A binder for the DUF2249 domain-containing protein from Aquisalimonas has to satisfy several kinds of chemistry at once. The site combines a strand and loops that offer backbone hydrogen bonds with a helical surface bearing aliphatic side chains, and acidic residues lie among them. Nonpolar surface has to be covered without leaving polar groups stripped of water and unpaired. All structures and outcomes here are computed, and none has been checked by experiment.

Target sequence: MAHTVPKSALEHQYTAVLDLRVHDPRERLPLLELTLGALTPGEDLLLVTDAEPERLRGHIHERYAGVYTWEQLESGPVLWRARLLRLSPDNPA

Starting binder: GYILEARKEGNRVTYRVLDEDGRWLALAFRLINPNVTVSAFVNDNGMFVLRLTDDDSGEIVGEYEFTRDAARRMIEQAQ

Co-folded model of the target and the binder:
């Protein structure tokens, strides 16, 4: 079994999980943005990729500053996992 | 309730979630490896799931999960 963080081990249930490993890289950002748009404040998404998600992270940081946070949970070398949290307007980060 | 549909044509996958009012969400994307089987279902936690399983190994190689509420919001946003 590849070393992944199983959902049972985390006990945390994300509002969405998005595993992009099999996607054409050109489609990843639109899919991420669609999924993020479904979150309400306080909800979060688990993003899984098979390479450093530098472009995705940069886009979120640049365009959605103060709307979502990016917490890198695992940084390779096989899998990258990040938690993206929709911030509350009343309690921004 | 909701109807979940996954369809694969070559390397293109379509996942649809249809509500009781006939409104729907579609996700469409391309695969870098077309040797996968797609399945759509509701899991034990009530999440709407699209799962991609490698045809050769039988292992899960991709997965989308979202709560019923998130799916509903995505459907509403698509209208």

In the starting model, the binder strand from Glu63 to Thr67 pairs with the target's backbone at Asp19, Val17 and Thr15. Binder residues 29 to 32 meet the target around Val22 to Glu27, and the binder's helix lies against target Leu34 to Thr40. Substitutions always refer to the binder, and each variant is compared with the parent sequence, the best design up to that point.

## Variant 1: Arg73→Tyr/Gln77→Tyr

In the binder's helix, Arg73 forms a salt bridge with target Glu43, rests on Thr40 and hydrogen-bonds to the Ala38 backbone, while Gln77 bonds to the backbone of target Gly37. The variant ranks far worse and is dropped. No reliable complex is predicted. Tyrosine cannot replace the charge pairing, a plausible cause, though the two substitutions are not separated here.

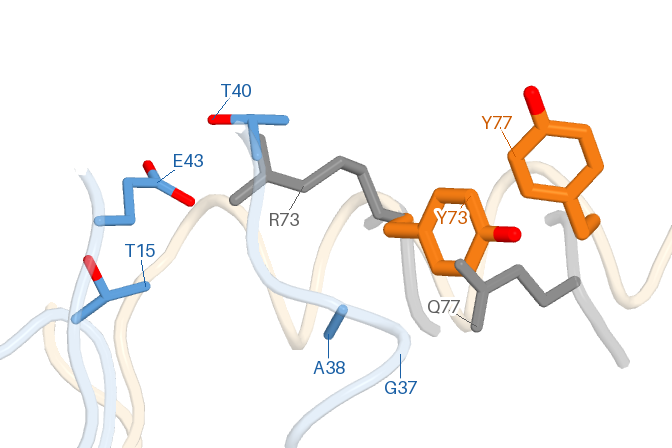
Arg73→Tyr/Gln77→Tyr laid onto the parent's pose near target Gly37, Ala38, Thr40 and Glu43, with old side chains gray, new ones orange and target residues blue. Here and below, any dashes link polar atoms that lie close in one sampled model; the description keeps to bonds found in a majority of the models.

## Variant 2: Arg73→Trp

Here only the arginine that links target Ala38, Thr40 and Glu43 is replaced. Predicted affinity falls sharply, and the parent sequence stays. The model finds no convincing placement for the binder, which suggests that a large aromatic surface cannot stand in for a flexible, positively charged hydrogen-bond donor.

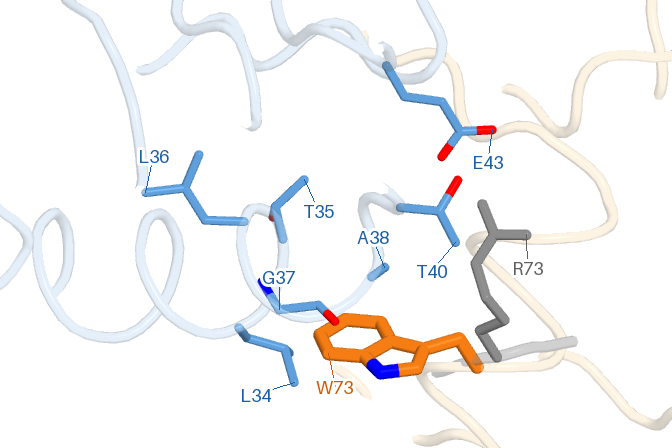
Arg73→Trp superimposed on the parent's pose, beside target Ala38, Thr40 and Glu43.

## Variant 3: Arg30→Lys/Val61→Ile

Binder Arg30 pairs backbone to backbone with target Asp24 and both touches and bonds to Glu27; binder Val61 lies against target Val22. The ranking is essentially unchanged, and neither substitution is kept. Lys30 retains the bond to Asp24 but loses target Glu27, while Ile61 still meets target Val22 and adds a main-chain bond to Arg21. These conservative exchanges may each be neutral, or may cancel.

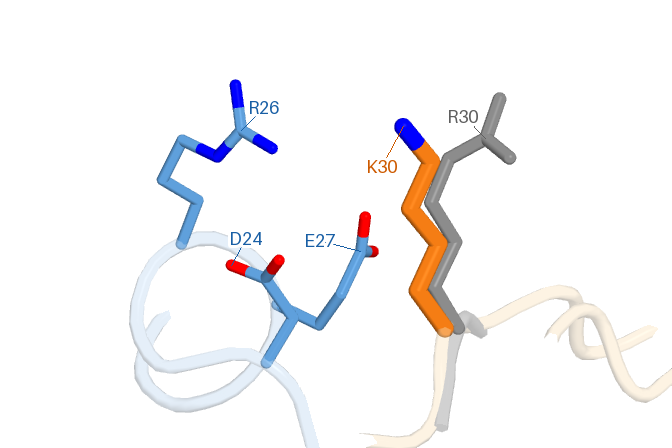
Arg30→Lys with target Asp24, Arg26 and Glu27.

## Variant 4: Ala28→Leu/Met74→Pro

Ala28, on a binder strand, only grazes target Glu27, whereas the helical Met74 covers target Leu34 and Ala38. By the score the variant is far inferior, and it is discarded. Its binding mode is unresolved. Proline lacks the amide hydrogen a helix needs, making it the likelier culprit, although Leu28 may contribute.

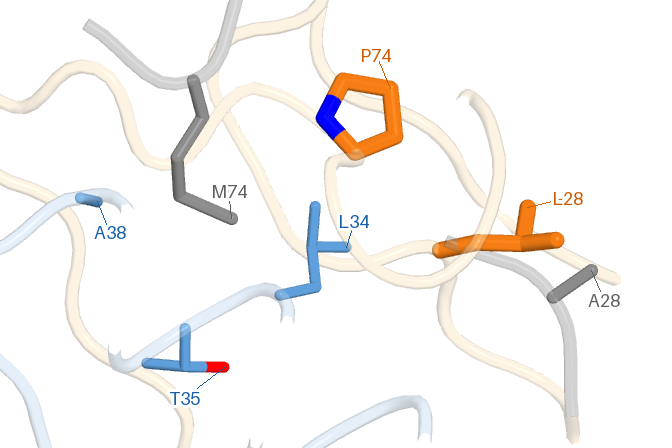
Ala28→Leu/Met74→Pro placed on the parent's pose, with target Leu34, Thr35 and Ala38.

## Variant 5: Phe66→Leu/Arg73→Tyr

Binder Phe66 sits against target Ala16, and Arg73 supplies the salt bridge to target Glu43. The modelled interaction gets much weaker, so the parent sequence stands. No dependable complex emerges. Losing the arginine could account for this, as in variant 2, so little can be concluded about Leu66.

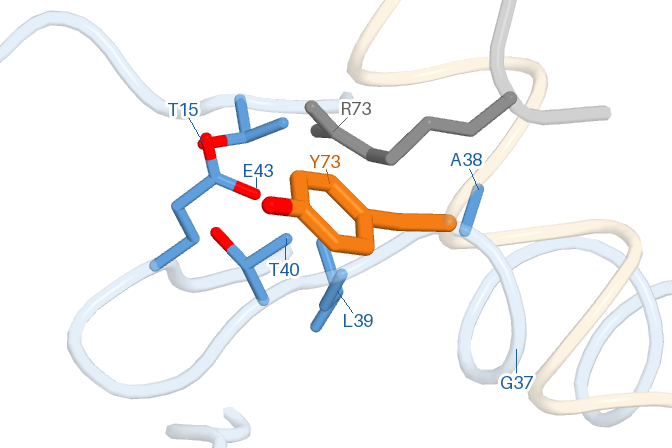
Arg73→Tyr overlaid on the parent's pose, facing target Ala38, Thr40 and Glu43.

## Variant 6: Tyr64→Gln

Tyr64, on the binder's pairing strand, leans on target Leu18 and His23 and hydrogen-bonds to the histidine. This variant ranks far better and becomes the parent sequence. Gln64 keeps the Leu18 contact and the hydrogen bond, giving up only the packing against His23. Elsewhere, binder Ile32 reaches target Pro25 and binder Leu52 reaches target Val22. A slimmer, more flexible side chain probably preserves the useful polar interaction while letting neighbouring surfaces settle together.

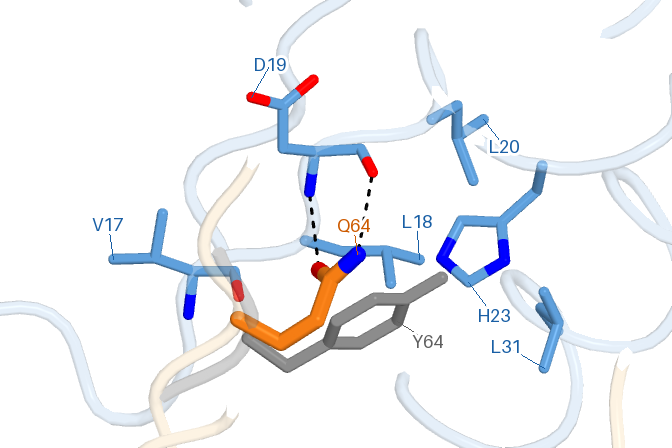
Tyr64→Gln among target Leu18, Asp19, His23 and Leu31.

## Variant 7: Gln64→Ser/Arg73→Glu

Binder Gln64 engages target Leu18 and His23, and Arg73 engages target Ala38, Thr40 and Glu43. Predicted affinity falls steeply, and both substitutions are rejected. The binder's position becomes uncertain. Glu73 would bring like charges together at target Glu43, and serine may be too short to reach His23; either could matter.

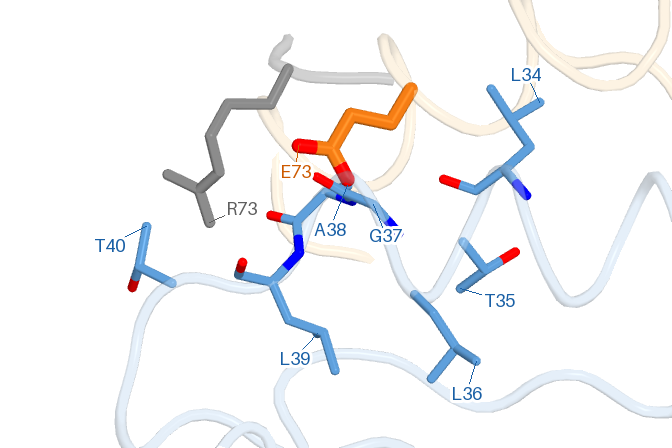
Arg73→Glu set onto the parent's pose, near target Gly37, Ala38 and Thr40.

## Variant 8: Ile32→Thr/Ile60→Gln

Both positions lie in binder loops. Ile32 pairs with the backbone of target Val22 and touches Val22, His23 and Pro25, while Ile60 has no consistent partner. The modelled interaction gets stronger, and both substitutions are carried forward.

Thr32 gives up the packing but keeps the backbone pairing and adds a hydroxyl bond to the main chain of target Val22. Gln60 bonds to target Asp19 and, through its own backbone, to Arg21. Binder Val61 also gains a backbone bond with target Val22, and Gln64 reaches target Leu31, although binder Arg30 packs less against target Glu27. Polar side chains seem to suit this polar stretch, but the credit belongs to the pair.

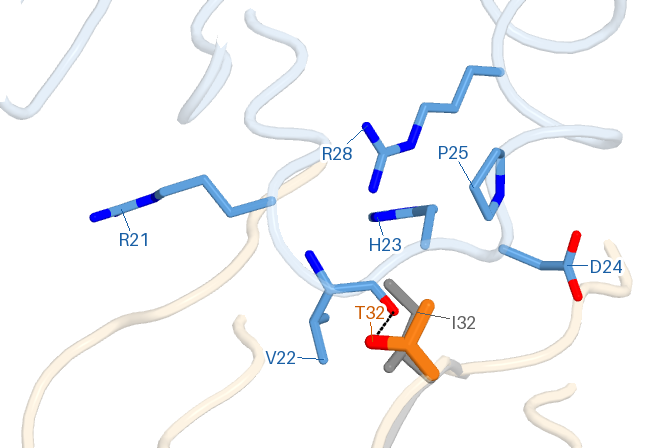
Ile32→Thr alongside target Val22, His23 and Pro25.

## Variant 9: Arg73→Leu

Arg73 still contacts target Ala38, Thr40 and Glu43 in the current parent sequence. With leucine the design is greatly inferior by the score and is set aside. No trustworthy pose remains. Leucine favors helices and is not bulky like tryptophan, so the shared problem at this position appears to be loss of arginine's charge and hydrogen bonding.

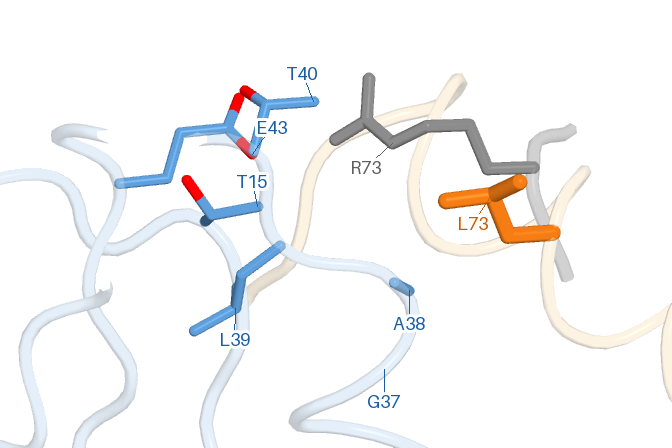
Arg73→Leu mapped onto the parent's pose, with target Ala38, Thr40 and Glu43.

## Variant 10: Met74→Pro

Binder Met74, which covers target Leu34 and Ala38, is now changed alone. The variant ranks far worse and is not retained. The complex again cannot be placed with confidence, so proline suffices for an outcome like that of variant 4. It presumably both distorts the helix and removes nonpolar contact.

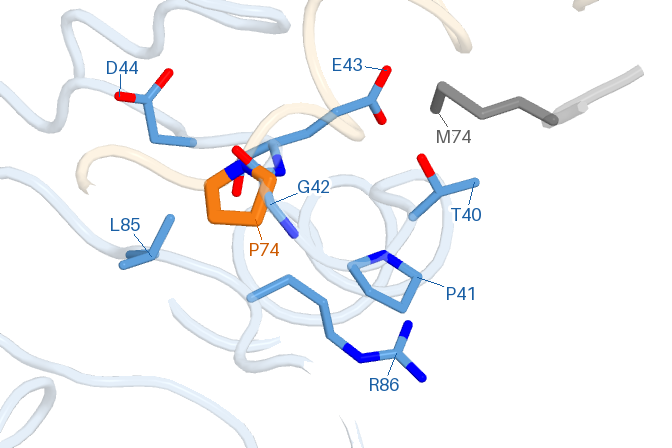
Met74→Pro laid over the parent's pose, with target Thr40, Pro41, Gly42 and Glu43.

## Variant 11: Met47→Arg/Ala70→Leu

Met47, on a binder strand, only brushes target Gln13 to Ala16, and the helical Ala70 scarcely reaches target Thr15 and Ala38. Predicted affinity rises, making this the new parent sequence.

Leu70 nestles among target Thr15, Ala16, Ala38 and Leu39, and Arg47 donates a hydrogen bond to the backbone of target Tyr14. Binder Phe66 gains contact with target Leu18, and Gln77 with target Ala38. In exchange, binder Gln60 loses its bond to target Asp19, Val61 its backbone bond to target Val22, and Met74 its contact with target Ala38. Filling a largely nonpolar gap and adding a polar anchor probably outweigh these losses, though their separate shares are unknown.

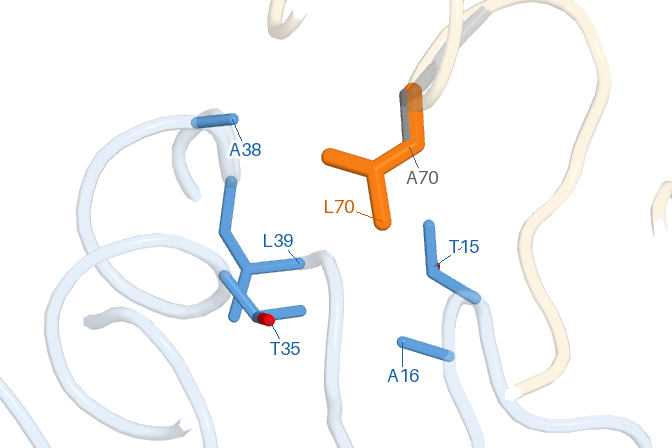
Ala70→Leu amid target Thr15, Ala16, Ala38 and Leu39.

## Variant 12: Glu63→Leu/Thr67→Ser

Binder Glu63 pairs with the backbone of target Asp19; Thr67 pairs with target Thr15 and also rests against it. The modelled interaction weakens, and the parent sequence is kept. Both backbone bonds survive, but Ser67, lacking a methyl group, no longer packs with Thr15. Farther away, binder Arg30 and Thr32 lose their backbone pairing with target Asp24 and Val22, and Phe29 leaves target Glu27. New bonds from Thr32 to Glu27, and contact between binder Leu27 and target Leu34, apparently do not compensate.

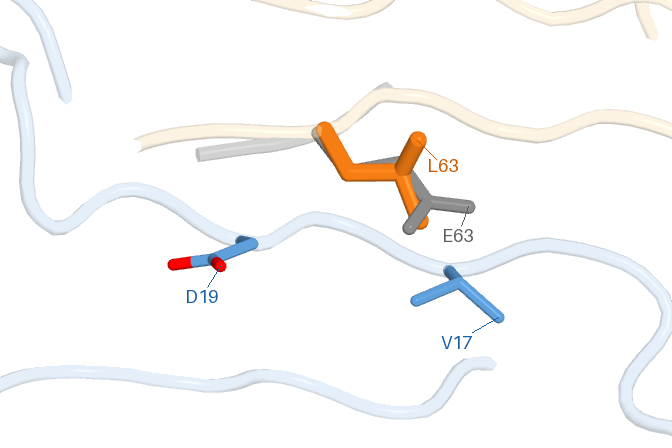
Glu63→Leu next to target Val17 and Asp19.

## Variant 13: Ala28→Ser/Gln60→Val

Binder Ala28 is marginally in contact with target Glu27, and the backbone of Gln60 bonds to target Arg21. The variant ranks worse and is abandoned. Ser28 and Val60 reproduce those contacts, and the only loss is between binder Phe29 and target Glu27. The contacts offer little explanation for the decline.

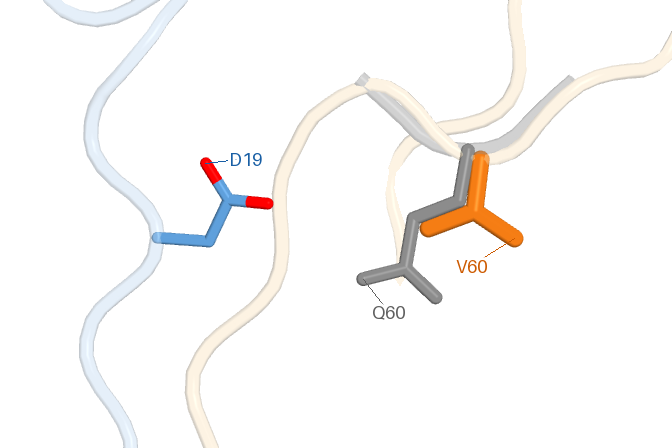
Gln60→Val near target Asp19.

## Variant 14: Gln77→Arg

Binder Gln77 bonds to the backbone of target Gly37 and touches Ala38. The arginine variant is inferior by the score, leaving the parent sequence in place. Arg77 keeps both interactions and lies closer against Gly37, binder Arg47 gains a bond to the backbone of target Thr15, and binder Phe29 loses target Glu27. The new charge finds no acidic partner, which may be a modest cost, but the contacts give no clear cause.

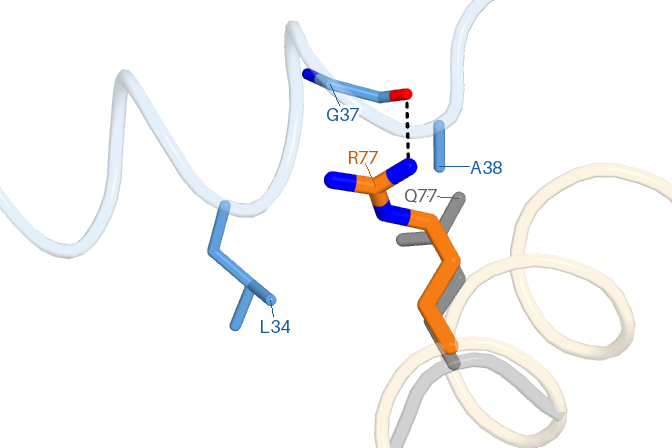
Gln77→Arg by target Leu34, Gly37 and Ala38.

## Variant 15: Asn33→Lys/Gln77→Arg

Asn33, in a binder loop, makes no lasting contact, while Gln77 meets target Gly37 and Ala38. Predicted affinity holds about level, and the pair is not adopted. Arg77 behaves as before, Lys33 just skims target Val22, and binder Thr32 now packs against that valine. Comparison with variant 14 suggests that Lys33 offsets the cost of Arg77, perhaps by adjusting its loop.

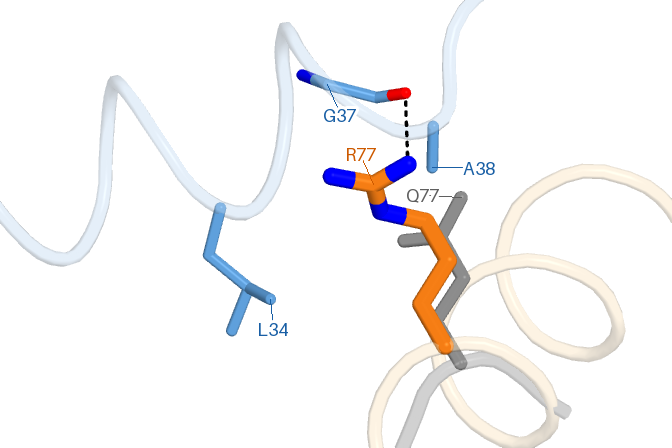
Gln77→Arg in the double variant, with target Leu34, Gly37 and Ala38.

## Variant 16: Gln60→Met/Glu63→Ala

Binder Gln60 and Glu63 use their backbones to bond to target Arg21 and Asp19, respectively. The modelled interaction becomes much weaker, and the variant is discarded. Ala63 keeps its pairing, but Met60 loses the bond and hardly touches Arg21, and binder Phe29 parts from target Glu27. Alanine's lower strand propensity may also count, since these contact changes seem small for so large a drop.

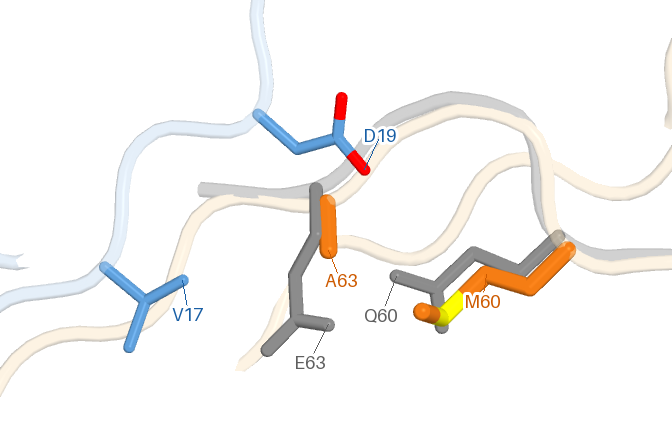
Gln60→Met/Glu63→Ala with target Val17 and Asp19.

## Variant 17: Gln64→Tyr/Leu70→Ala

These substitutions restore starting residues. Binder Gln64 touches target Leu18 and Leu31 and bonds to His23, while Leu70 fills the space between target Thr15, Ala16, Ala38 and Leu39. The variant ranks far worse, and the parent sequence is retained. Tyr64 keeps the glutamine's contacts and spreads over target Asp19 and His23, but Ala70 leaves its space mostly empty. Binder Leu52 loses target Val22, and Arg73 replaces Gln77 in packing against target Ala38. The result agrees with variants 6 and 11, and shows that broader contact at one position need not mean a better predicted interface.

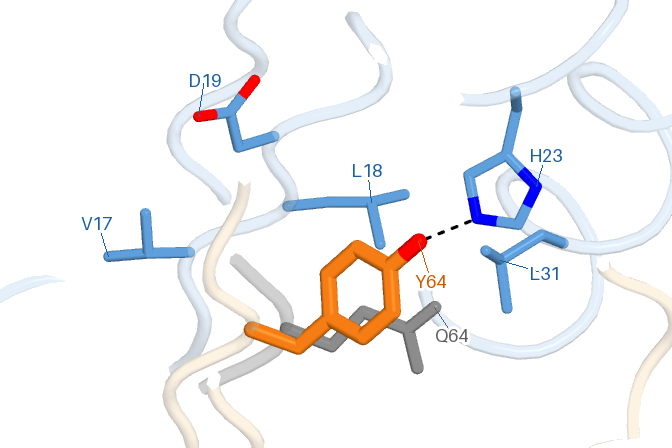
Gln64→Tyr surrounded by target Leu18, Asp19, His23 and Leu31.

## The resulting design

The best design is variant 11, which carries Ile32→Thr/Met47→Arg/Ile60→Gln/Tyr64→Gln/Ala70→Leu. It ranks far better than the start, and its interface is predicted with confidence.

Final binder: GYILEARKEGNRVTYRVLDEDGRWLALAFRLTNPNVTVSAFVNDNGRFVLRLTDDDSGEQVGEQEFTRDLARRMIEQAQ

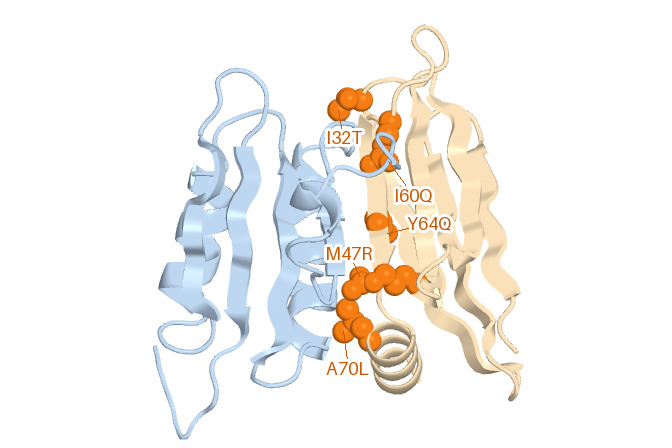
The final complex, with the target pale blue, the binder pale orange and side chains that differ from the start as orange spheres.

## What the target wants from a binder

The predictions favor a framework of backbone hydrogen bonds, joining binder positions 63, 65 and 67 to target Asp19, Val17 and Thr15, and positions 30 and 32 to target Asp24 and Val22. Nonpolar side chains complete it: binder Leu31, Leu52 and Val61 surround target Val22, Phe29 meets target His23 and Glu27, and Phe66 meets target Leu18 and Thr35.

Among the binder side chains tried, the clearest preferences are arginine at 73, opposite target Glu43, and glutamine over tyrosine at 64, beside target His23. The helix is favored with leucine at 70 to fill the gap by target Ala16 and Leu39, methionine at 74 against target Leu34, and glutamine at 77 for the backbone of target Gly37. Polar residues at 32, 47 and 60 are also favored, though these, like Leu70, were only tested in pairs.

The predictions argue against aromatic, aliphatic or acidic replacements for Arg73, proline at 74 and, on its own, arginine at 77. Variants that replace Glu63 or put a nonpolar residue in place of Gln60 also rank worse, always alongside another substitution, so even side chains whose residues bond only through the backbone should be changed with caution.